The starting design is a nanobody (VHH) modelled against a mostly helical patch of an endonuclease from an unclassified Breznakia.

Target sequence: MYYIYMIRCSDDSIYTGITNDIDKRMKEHYYKLKQAAKYTKTRDVVSLDALWTAENRSLASKLEYYLKKLSKQEKEVLIKDPLQLPCEEYEYQKDITLEKCLKKEA

Starting nanobody: QVQLQESGGGLVQAGGSLRLSCAASGSISSFSLLGWYRQAPGKQRELVAVILGKSVAYADSVKGRFTISRDNAKNTVYLQMDSLRPEDTAVYYCNAHGGSGGFAEYWGQGTQVTVSS

Structure prediction before any mutation:
């Protein structure tokens, strides 16, 4: 199972990625661990604004590619109404927050 | 397939108003990410406004002057443009994403807006 996420950074930018372990990946970004993306090394992670699950990496990569092509404004409206996208291959995860990811043990 | 057709462009003096319409031939009522983009000569196409469900967002350059809306019964998206400036001169394009089960993107052919000083 793969996760597709959008995190909000301190400069109000949105970073999009995929992972098979959302708790670990949020810790890597938030605490700026060695595995963190170059983008999040200079920006604090403020929140997990959207999260979806997909059965496999191929499906997750398709959604990630689509999300990365969206304008900032398009990402903002999707965050406000995430059930409009994606379709049946993706399940929106409304109850997983950055705070919950950070509290879970590795 | 969704086909998009813009209308309502034209020549207007600065400070004036225009209303653009985008008629769709397929169903956009259920789940399309709908928007307006514009492209001035020699510049890249840029987002103007977007609507998804009840949520709207605007480029900073048009906030407070432009309003996006939709009429599901008419299968039409609108862009109300008020307090027009010469900088708003561009070809305006309607854009839609999605439809059942897909990430497909659709573009209209564009309508010219010219704002004279």
């Amino acid at each position: 199972m793969y996760y597709i996420y959008m995190i909000r950074c301190s400069d109000d930018s949105i970073y999009t990625g995929i992972t098979n372990d959302i708790d670990k990946r949020m810790k890597e970004h938030y605490y700026k661990l060695k595995q963190a993306a170059k983008y999040t090394k200079t920006r604090d992670v403020v929140s997990l604004d959207a999260l979806w699950t997909a059965e496999n990496r191929s499906l997750a990569s398709k959604l990630e590619y689509y999300l990365k092509k969206l304008s900032k404004q398009e990402k903002e409206v999707l965050i406000k109404d995430p059930l409009q996208l994606p379709c049946e291959e993706y399940e929106y995860q409304k109850d997983i927050t950055l705070e919950k990811c950070l509290k879970k043990e590795a | 397939q969704v086909q998009l057709q813009e209308s309502g462009g034209g020549l207007v003096q600065a400070g004036g108003s225009l209303r653009l319409s985008c008629a769709a031939s397929g169903s956009i009522s259920s789940f399309s990410l709908l928007g307006w983009y514009r492209q001035a000569p020699g510049k890249q196409r840029e987002l103007v406004a977007v609507i998804l469900g009840k949520s709207v967002a605007y480029a900073d350059s048009v906030k407070g002057r432009f309003t996006i809306s939709r009429d599901n019964a008419k299968n039409t998206v609108y862009l109300q443009m008020d307090s027009l400036r010469p900088e708003d001169t561009a070809v305006y394009y309607c854009n839609a994403h999605g439809g059942s089960g897909g990430f497909a993107e659709y573009w209209g052919q564009g309508t010219q807006v010219t704002v004279s000083s």

Numbering is sequential along each chain, rather than by an antibody scheme. The binder's CDR2 and framework Leu47 cover target residues from Gln73 to Gln84, and its framework Tyr37 hydrogen-bonds to target Glu74. In CDR1, Leu33 meets target Leu70, while CDR3's His97 and Phe103 lean on target Tyr66.

Every structure and binding change here is computed, not measured. Each step mutates the parent sequence, meaning the best binder so far.

Is binding to the target lower or higher after Ser55Gly?

Prediction: Much lower. In CDR2, Ser55 rests against target Val77 and Lys80, and the variant has no reliable pose. Glycine removes the side chain and may also loosen the loop.

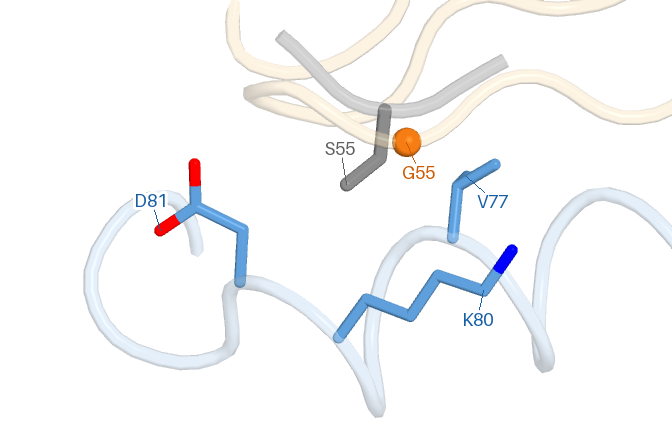
Ser55Gly, overlaid on the parent's pose near target Val77 and Lys80, with the old residue gray, the new orange and the target's blue. Dashes in these pictures mark polar contacts in a single prediction; the description keeps to bonds found in a majority of the models.

Does Gly99Phe give better affinity than the parent sequence has?

Prediction: Yes, better affinity. Gly99 in CDR3 has no steady partner, whereas phenylalanine reaches target Tyr66, Gln84, Leu85 and Pro86, probably covering unused hydrophobic surface. Binder His97 also gains a hydrogen bond to target Tyr66. The mutation carries forward.

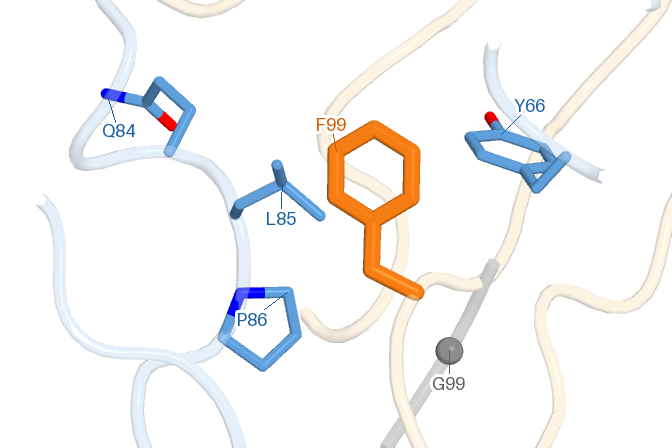
Gly99Phe among target Tyr66, Gln84, Leu85 and Pro86, with the parent overlaid on the new pose.

Does the Gly102Asp, Phe103Pro variant lose affinity?

Prediction: Yes, a great deal. No dependable pose emerges. Proline removes a CDR3 ring that lies against target Lys62, Leu63, Tyr66 and Tyr90, and replacing the neighboring glycine may further restrict the backbone. Either could be responsible.

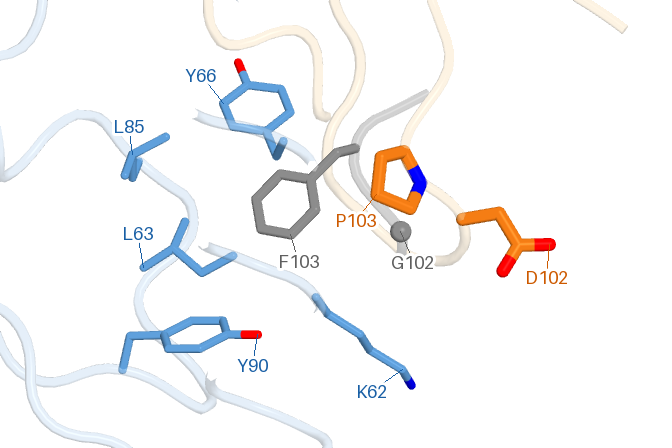
Phe103Pro and Gly102Asp near target Lys62, Leu63, Tyr66 and Tyr90.

With Leu33Ile, Phe99Arg and Phe103Met, is binding stronger or weaker?

Prediction: Weaker. Ile33 still meets target Glu74, but Arg99 only grazes target Pro86, and Met103 retains just Tyr66. New contacts elsewhere, including a hydrogen bond from binder His97 to target Glu74, apparently cannot make up for losing both rings.

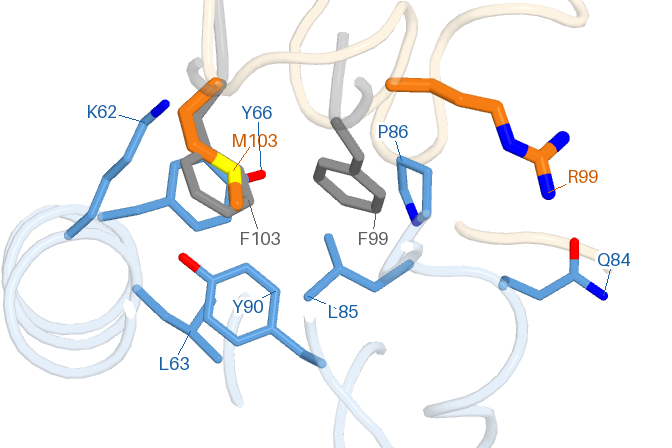
Phe103Met and Phe99Arg near target Leu63, Tyr66, Leu85 and Pro86.

Is the Leu52Phe, Ser55Arg variant a poorer binder than the parent sequence?

Prediction: Yes, far poorer. Leu52 in CDR2 nestles against target Val77, Leu78 and Gln84, and the variant finds no convincing pose. Both replacements add bulk, and arginine could also repel target Lys80.

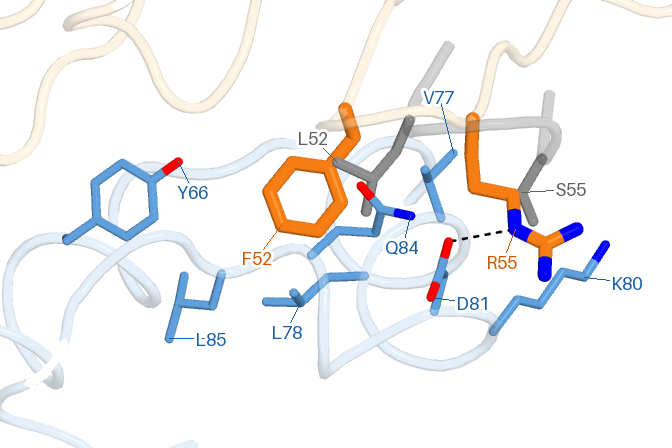
Leu52Phe and Ser55Arg beside target Val77, Leu78, Lys80 and Gln84.

Is binding lower or higher after Leu33His, Gly101Tyr and Phe103Leu?

Prediction: Lower. His33 hydrogen-bonds to target Tyr66 and Glu74, Tyr101 brushes target Glu89, and Leu103 keeps phenylalanine's partners. Binder Glu105 even gains a salt bridge to target Lys69. However, binder Leu47 and Val50 both leave target Gln73, and Val50 also leaves Val77, which may outweigh the polar gains.

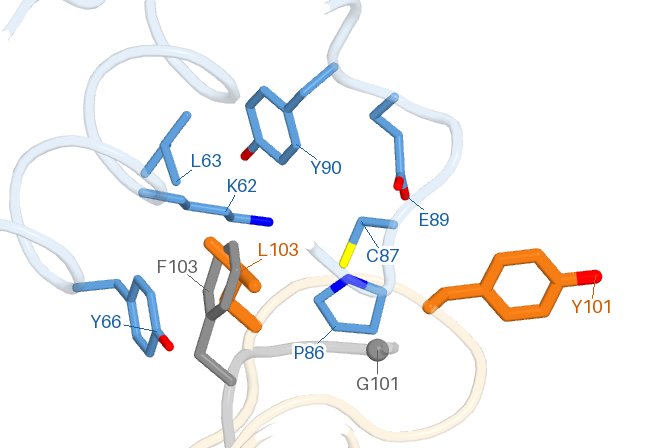
Phe103Leu and Gly101Tyr near target Leu63, Tyr66, Glu89 and Tyr90.

Do Leu52Trp and Phe103Met give better affinity than the parent sequence has?

Prediction: No, far poorer affinity. The pose becomes unreliable. Tryptophan may be too large for leucine's place beside target Val77 and Leu78, though the loss of the ring at binder position 103 clouds that inference.

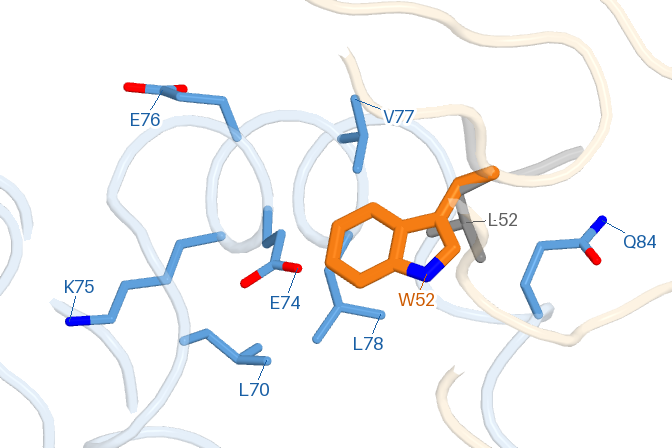
Leu52Trp, overlaid on the parent's pose near target Val77, Leu78 and Gln84.

Does the Leu52Ala, Ser55Asn, Gly101Asp variant lose affinity?

Prediction: Yes, affinity is lost. Ala52 reaches target Val77 but no longer Leu78 or Gln84. Asn55 keeps serine's partners, and Asp101 finds none. Binder Leu33 picks up target Leu70 and Leu78, yet thinner packing at position 52 remains a plausible cause.

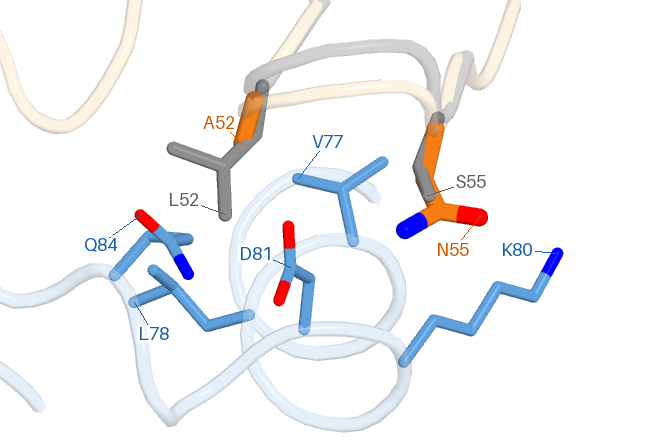
Leu52Ala and Ser55Asn beside target Val77, Leu78, Lys80 and Gln84.

With Tyr58His and His97Trp, is binding stronger or weaker?

Prediction: Weaker. In CDR2, His58 loses tyrosine's faint touch on target Gln73. Trp97 spreads across target Tyr66, Lys69 and Leu70 but gives up the hydrogen bond to Tyr66, so bulk here may be a poor substitute for a polar interaction.

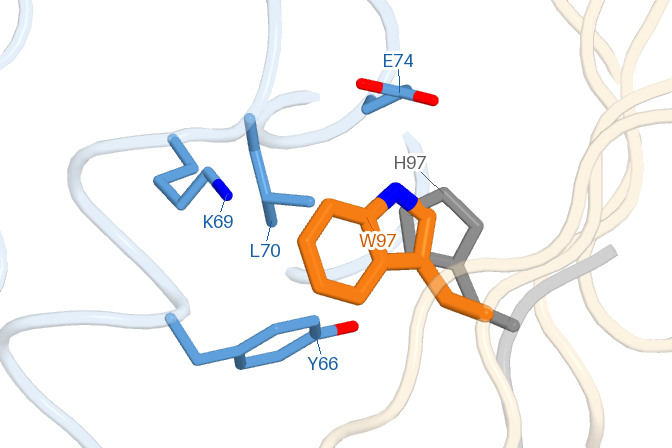
His97Trp near target Tyr66, Lys69, Leu70 and Glu74.

Is the Tyr58Met, Gly101Pro variant a poorer binder than the parent sequence?

Prediction: Yes, much poorer. Neither new residue steadily touches the target, and binder Phe99 slips off target Gln84. These small contact changes hardly explain the drop; proline may distort CDR3.

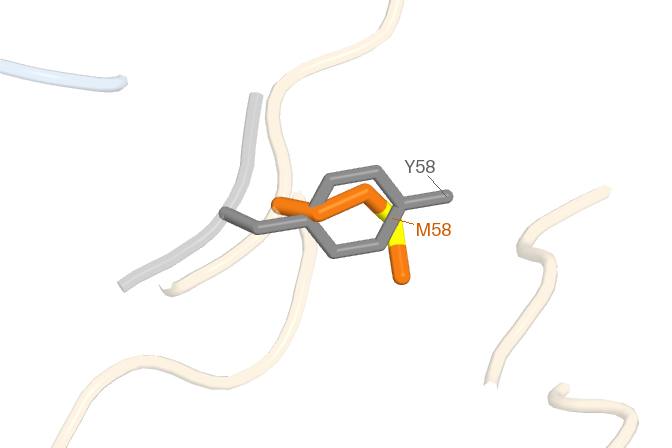
Tyr58Met, with no target residue close enough to draw.

Is binding lower or higher after Phe31Arg, His97Lys and Gly98Gln?

Prediction: Higher. In CDR1, Arg31 reaches target Gln84 where phenylalanine had no steady contact, while binder Phe99 leaves that residue. Lys97 trades histidine's hold on target Tyr66 for packing against Leu70 and a salt bridge to Glu74. Gln98 skims target Tyr66. The charge pairing is an attractive explanation, but no mutation is isolated. All three carry forward.

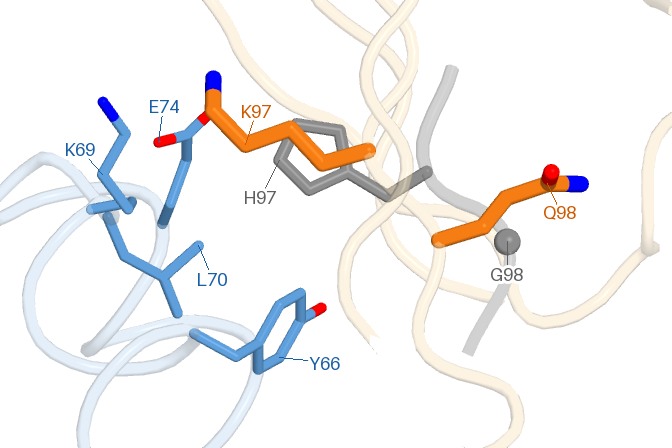
His97Lys and Gly98Gln near target Tyr66, Leu70 and Glu74.

Do Leu33Ile, Ser55Thr and Val56Thr give better affinity than the parent sequence has?

Prediction: No, about equal affinity. Ile33 keeps target Leu70 and Glu74, Thr55 keeps Val77 and Lys80, and Thr56 stays at CDR2's fringe. These conservative swaps largely preserve the interface, although binder Lys97 leaves target Leu70. The parent sequence stays.

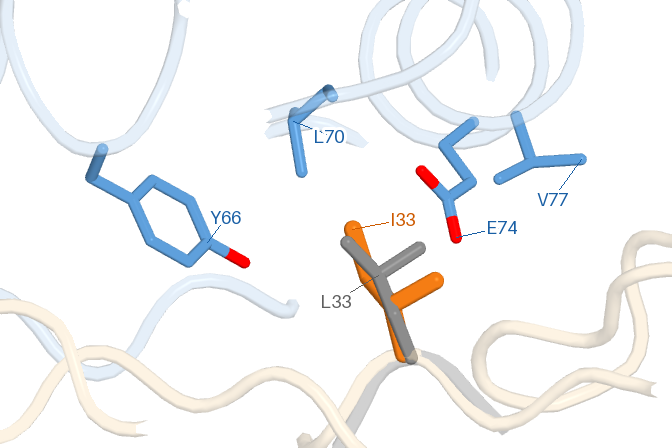
Leu33Ile near target Tyr66, Leu70, Glu74 and Val77.

Does the Leu33Lys variant lose affinity?

Prediction: Yes, a large amount. Lysine retains target Leu70 and Glu74, adds Val77 and hydrogen-bonds to Tyr66, but forms no salt bridge. Burying an unpaired charge where leucine sat probably costs more than those contacts return.

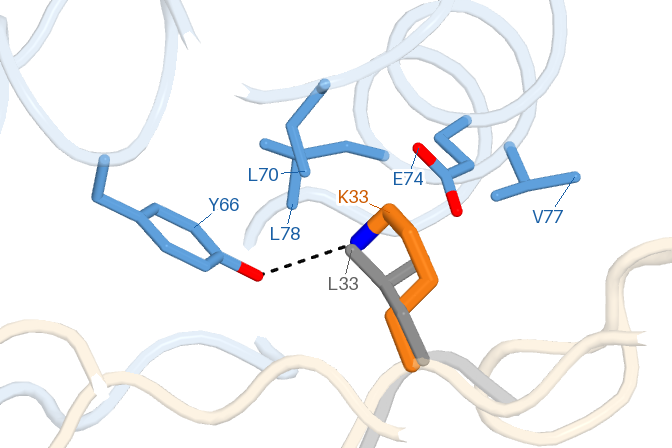
Leu33Lys among target Tyr66, Leu70, Glu74 and Val77.

With Leu33Ile and Phe103Tyr, is binding stronger or weaker?

Prediction: Stronger. Ile33 keeps target Leu70 and Glu74. In this parent, Phe103 lies against target Tyr65, Tyr66 and Lys69, and tyrosine does the same. Binder Leu47 loses a contact with target Ser71. The contacts do not explain the gain or show which mutation supplies it. Both carry forward.

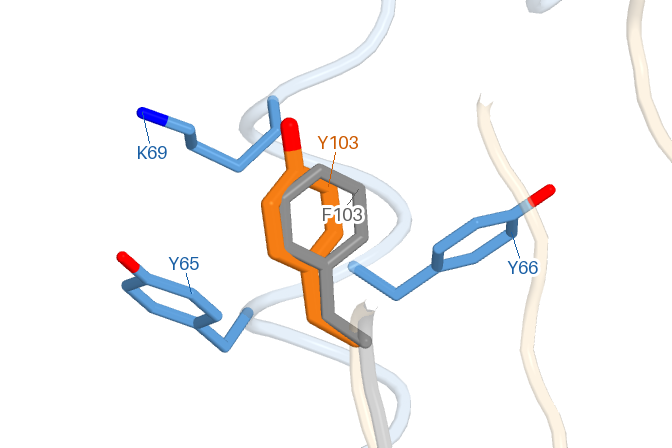
Phe103Tyr beside target Tyr65, Tyr66 and Lys69.

Is the Val50Ile variant a poorer binder than the parent sequence?

Prediction: Yes, a poorer binder. This CDR2 position still meets target Gln73, Glu74 and Val77, but binder Leu47, Ser55 and Ala57 lose target Glu74, Lys80 and Gln73, respectively. One extra carbon seems to prop the surfaces apart.

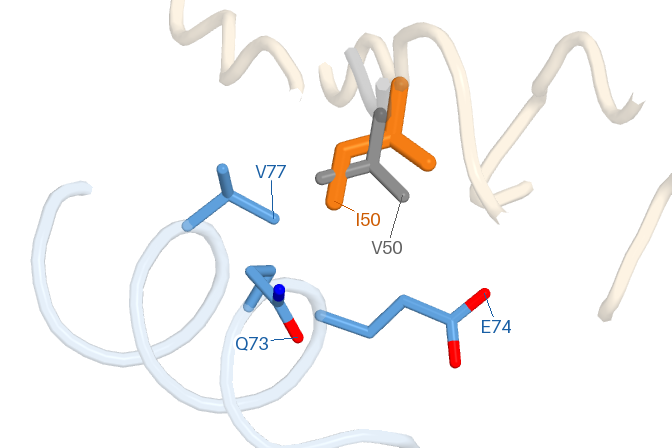
Val50Ile against target Gln73, Glu74 and Val77.

Is binding lower or higher after Glu105Asp?

Prediction: Lower. Neither acid holds a steady target contact from this CDR3 position, so the cause is unclear. The shorter side chain might weaken a longer-range attraction to target Lys69.

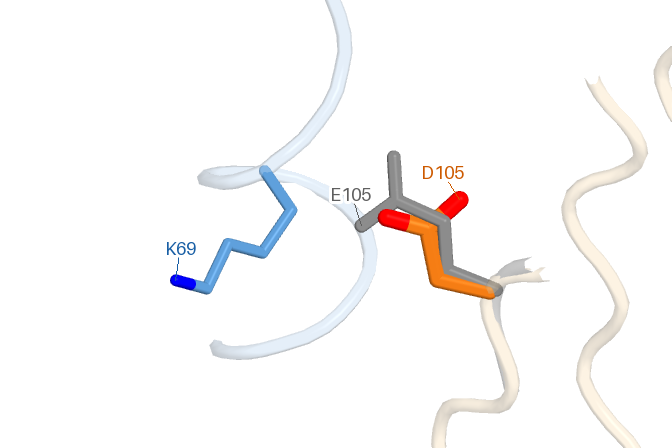
Glu105Asp near target Lys69.

Do Gly53Asp, Lys97Pro and Gln98Gly give better affinity than the parent sequence has?

Prediction: No, much poorer affinity. In CDR2, Asp53 brings negative charge close to target Asp81. Pro97 gains a backbone hydrogen bond to target Tyr66 but forfeits the Glu74 salt bridge, while Gly98 still skims Tyr66. Binder Ile33 also loses target Leu70 and Glu74. Repulsion, the missing bridge and lost packing could all contribute.

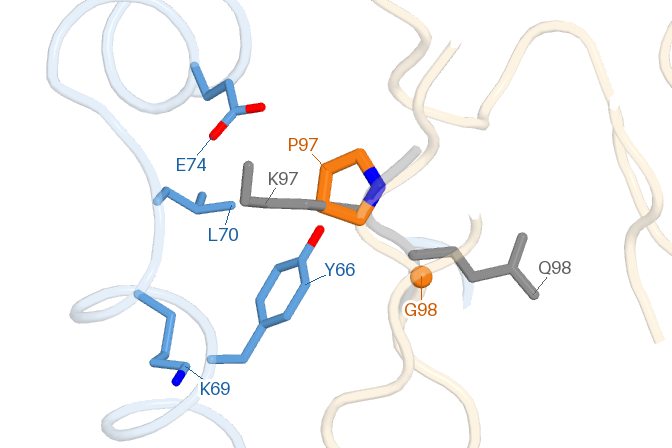
Lys97Pro and Gln98Gly near target Tyr66, Leu70 and Glu74.

Does the Tyr58Thr, Gly101Val, Glu105Tyr variant lose affinity?

Prediction: Yes, heavily. Thr58 and Val101 lose light touches on target Gln73 and Lys62, respectively. Tyr105 settles against target Tyr66 and Lys69, while binder Tyr103 leaves Lys69. The rings may compete, and valine may constrain CDR3, but the contacts leave so large a loss unexplained.

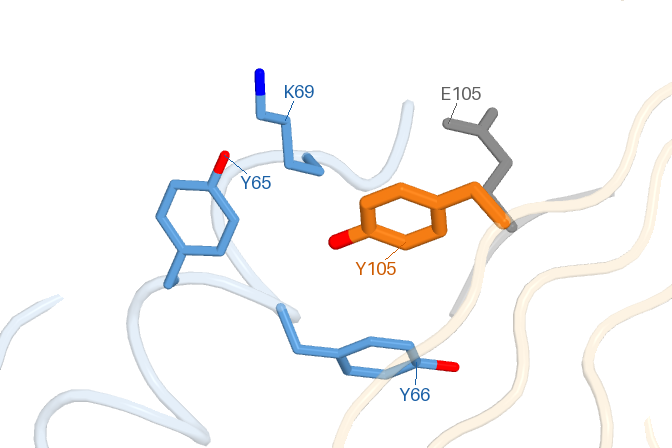
Glu105Tyr beside target Tyr65, Tyr66 and Lys69.

With Ser55Leu, is binding stronger or weaker?

Prediction: Weaker. Leucine meets target Val77 and Lys80 just as serine does, so the contacts give no clear reason. Together with the glycine and threonine variants, this suggests a preference for a small polar side chain.

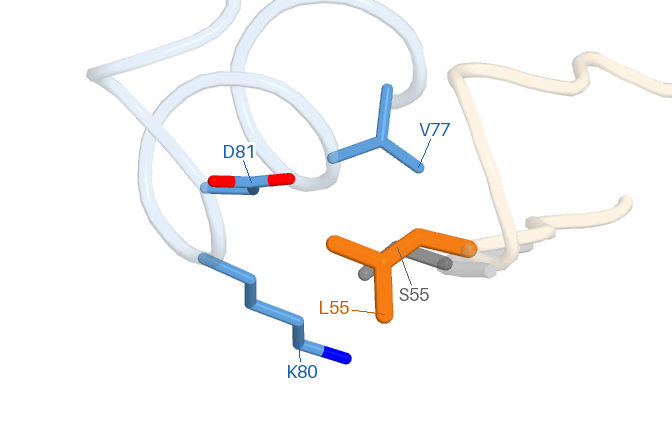
Ser55Leu near target Val77, Lys80 and Asp81.

The best design overall combines Phe31Arg, Leu33Ile, His97Lys, Gly98Gln, Gly99Phe and Phe103Tyr. It has a confidently modelled interface and is predicted to bind far better than the start.

Final nanobody: QVQLQESGGGLVQAGGSLRLSCAASGSISSRSILGWYRQAPGKQRELVAVILGKSVAYADSVKGRFTISRDNAKNTVYLQMDSLRPEDTAVYYCNAKQFSGGYAEYWGQGTQVTVSS

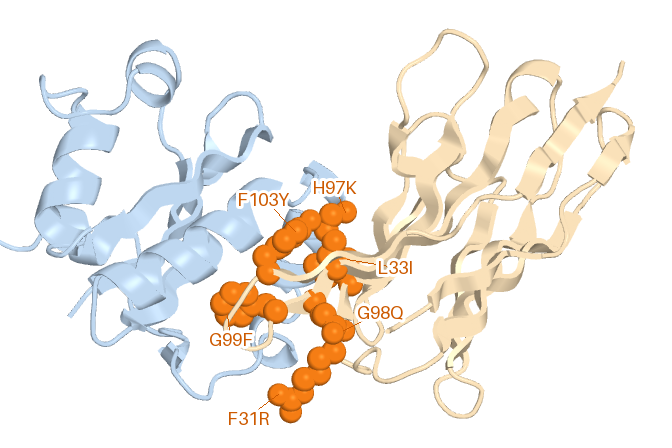
The final complex, with the target pale blue, the binder pale orange and the changed side chains as orange spheres.

Against this target, the predictions favor two aromatic CDR3 side chains around target Tyr66. Binder Phe99, the only gain traced to a single mutation, ends up also covering target Lys62, Leu63, Leu85 and Tyr90, while binder Tyr103 adds Tyr65 and Lys69. Target Glu74 appears to suit polar partners, taking a hydrogen bond from binder Tyr37 and a salt bridge from Lys97. Beside them, binder position 33 does best with isoleucine or leucine, and binder Arg31 reaches target Gln84.

From target Gln73 to Lys80, the predictions favor a close fit of modest side chains: binder Leu47, Val50, Leu52, Ala57 and serine or possibly threonine at 55. They disfavor lysine at 33, isoleucine at 50, glycine or leucine at 55, and aspartate at 105. With less certainty, because these mutations come in combinations, they also argue against resizing Leu52, placing an acid near target Asp81, putting proline in CDR3, and replacing binder Tyr58 or Gly101.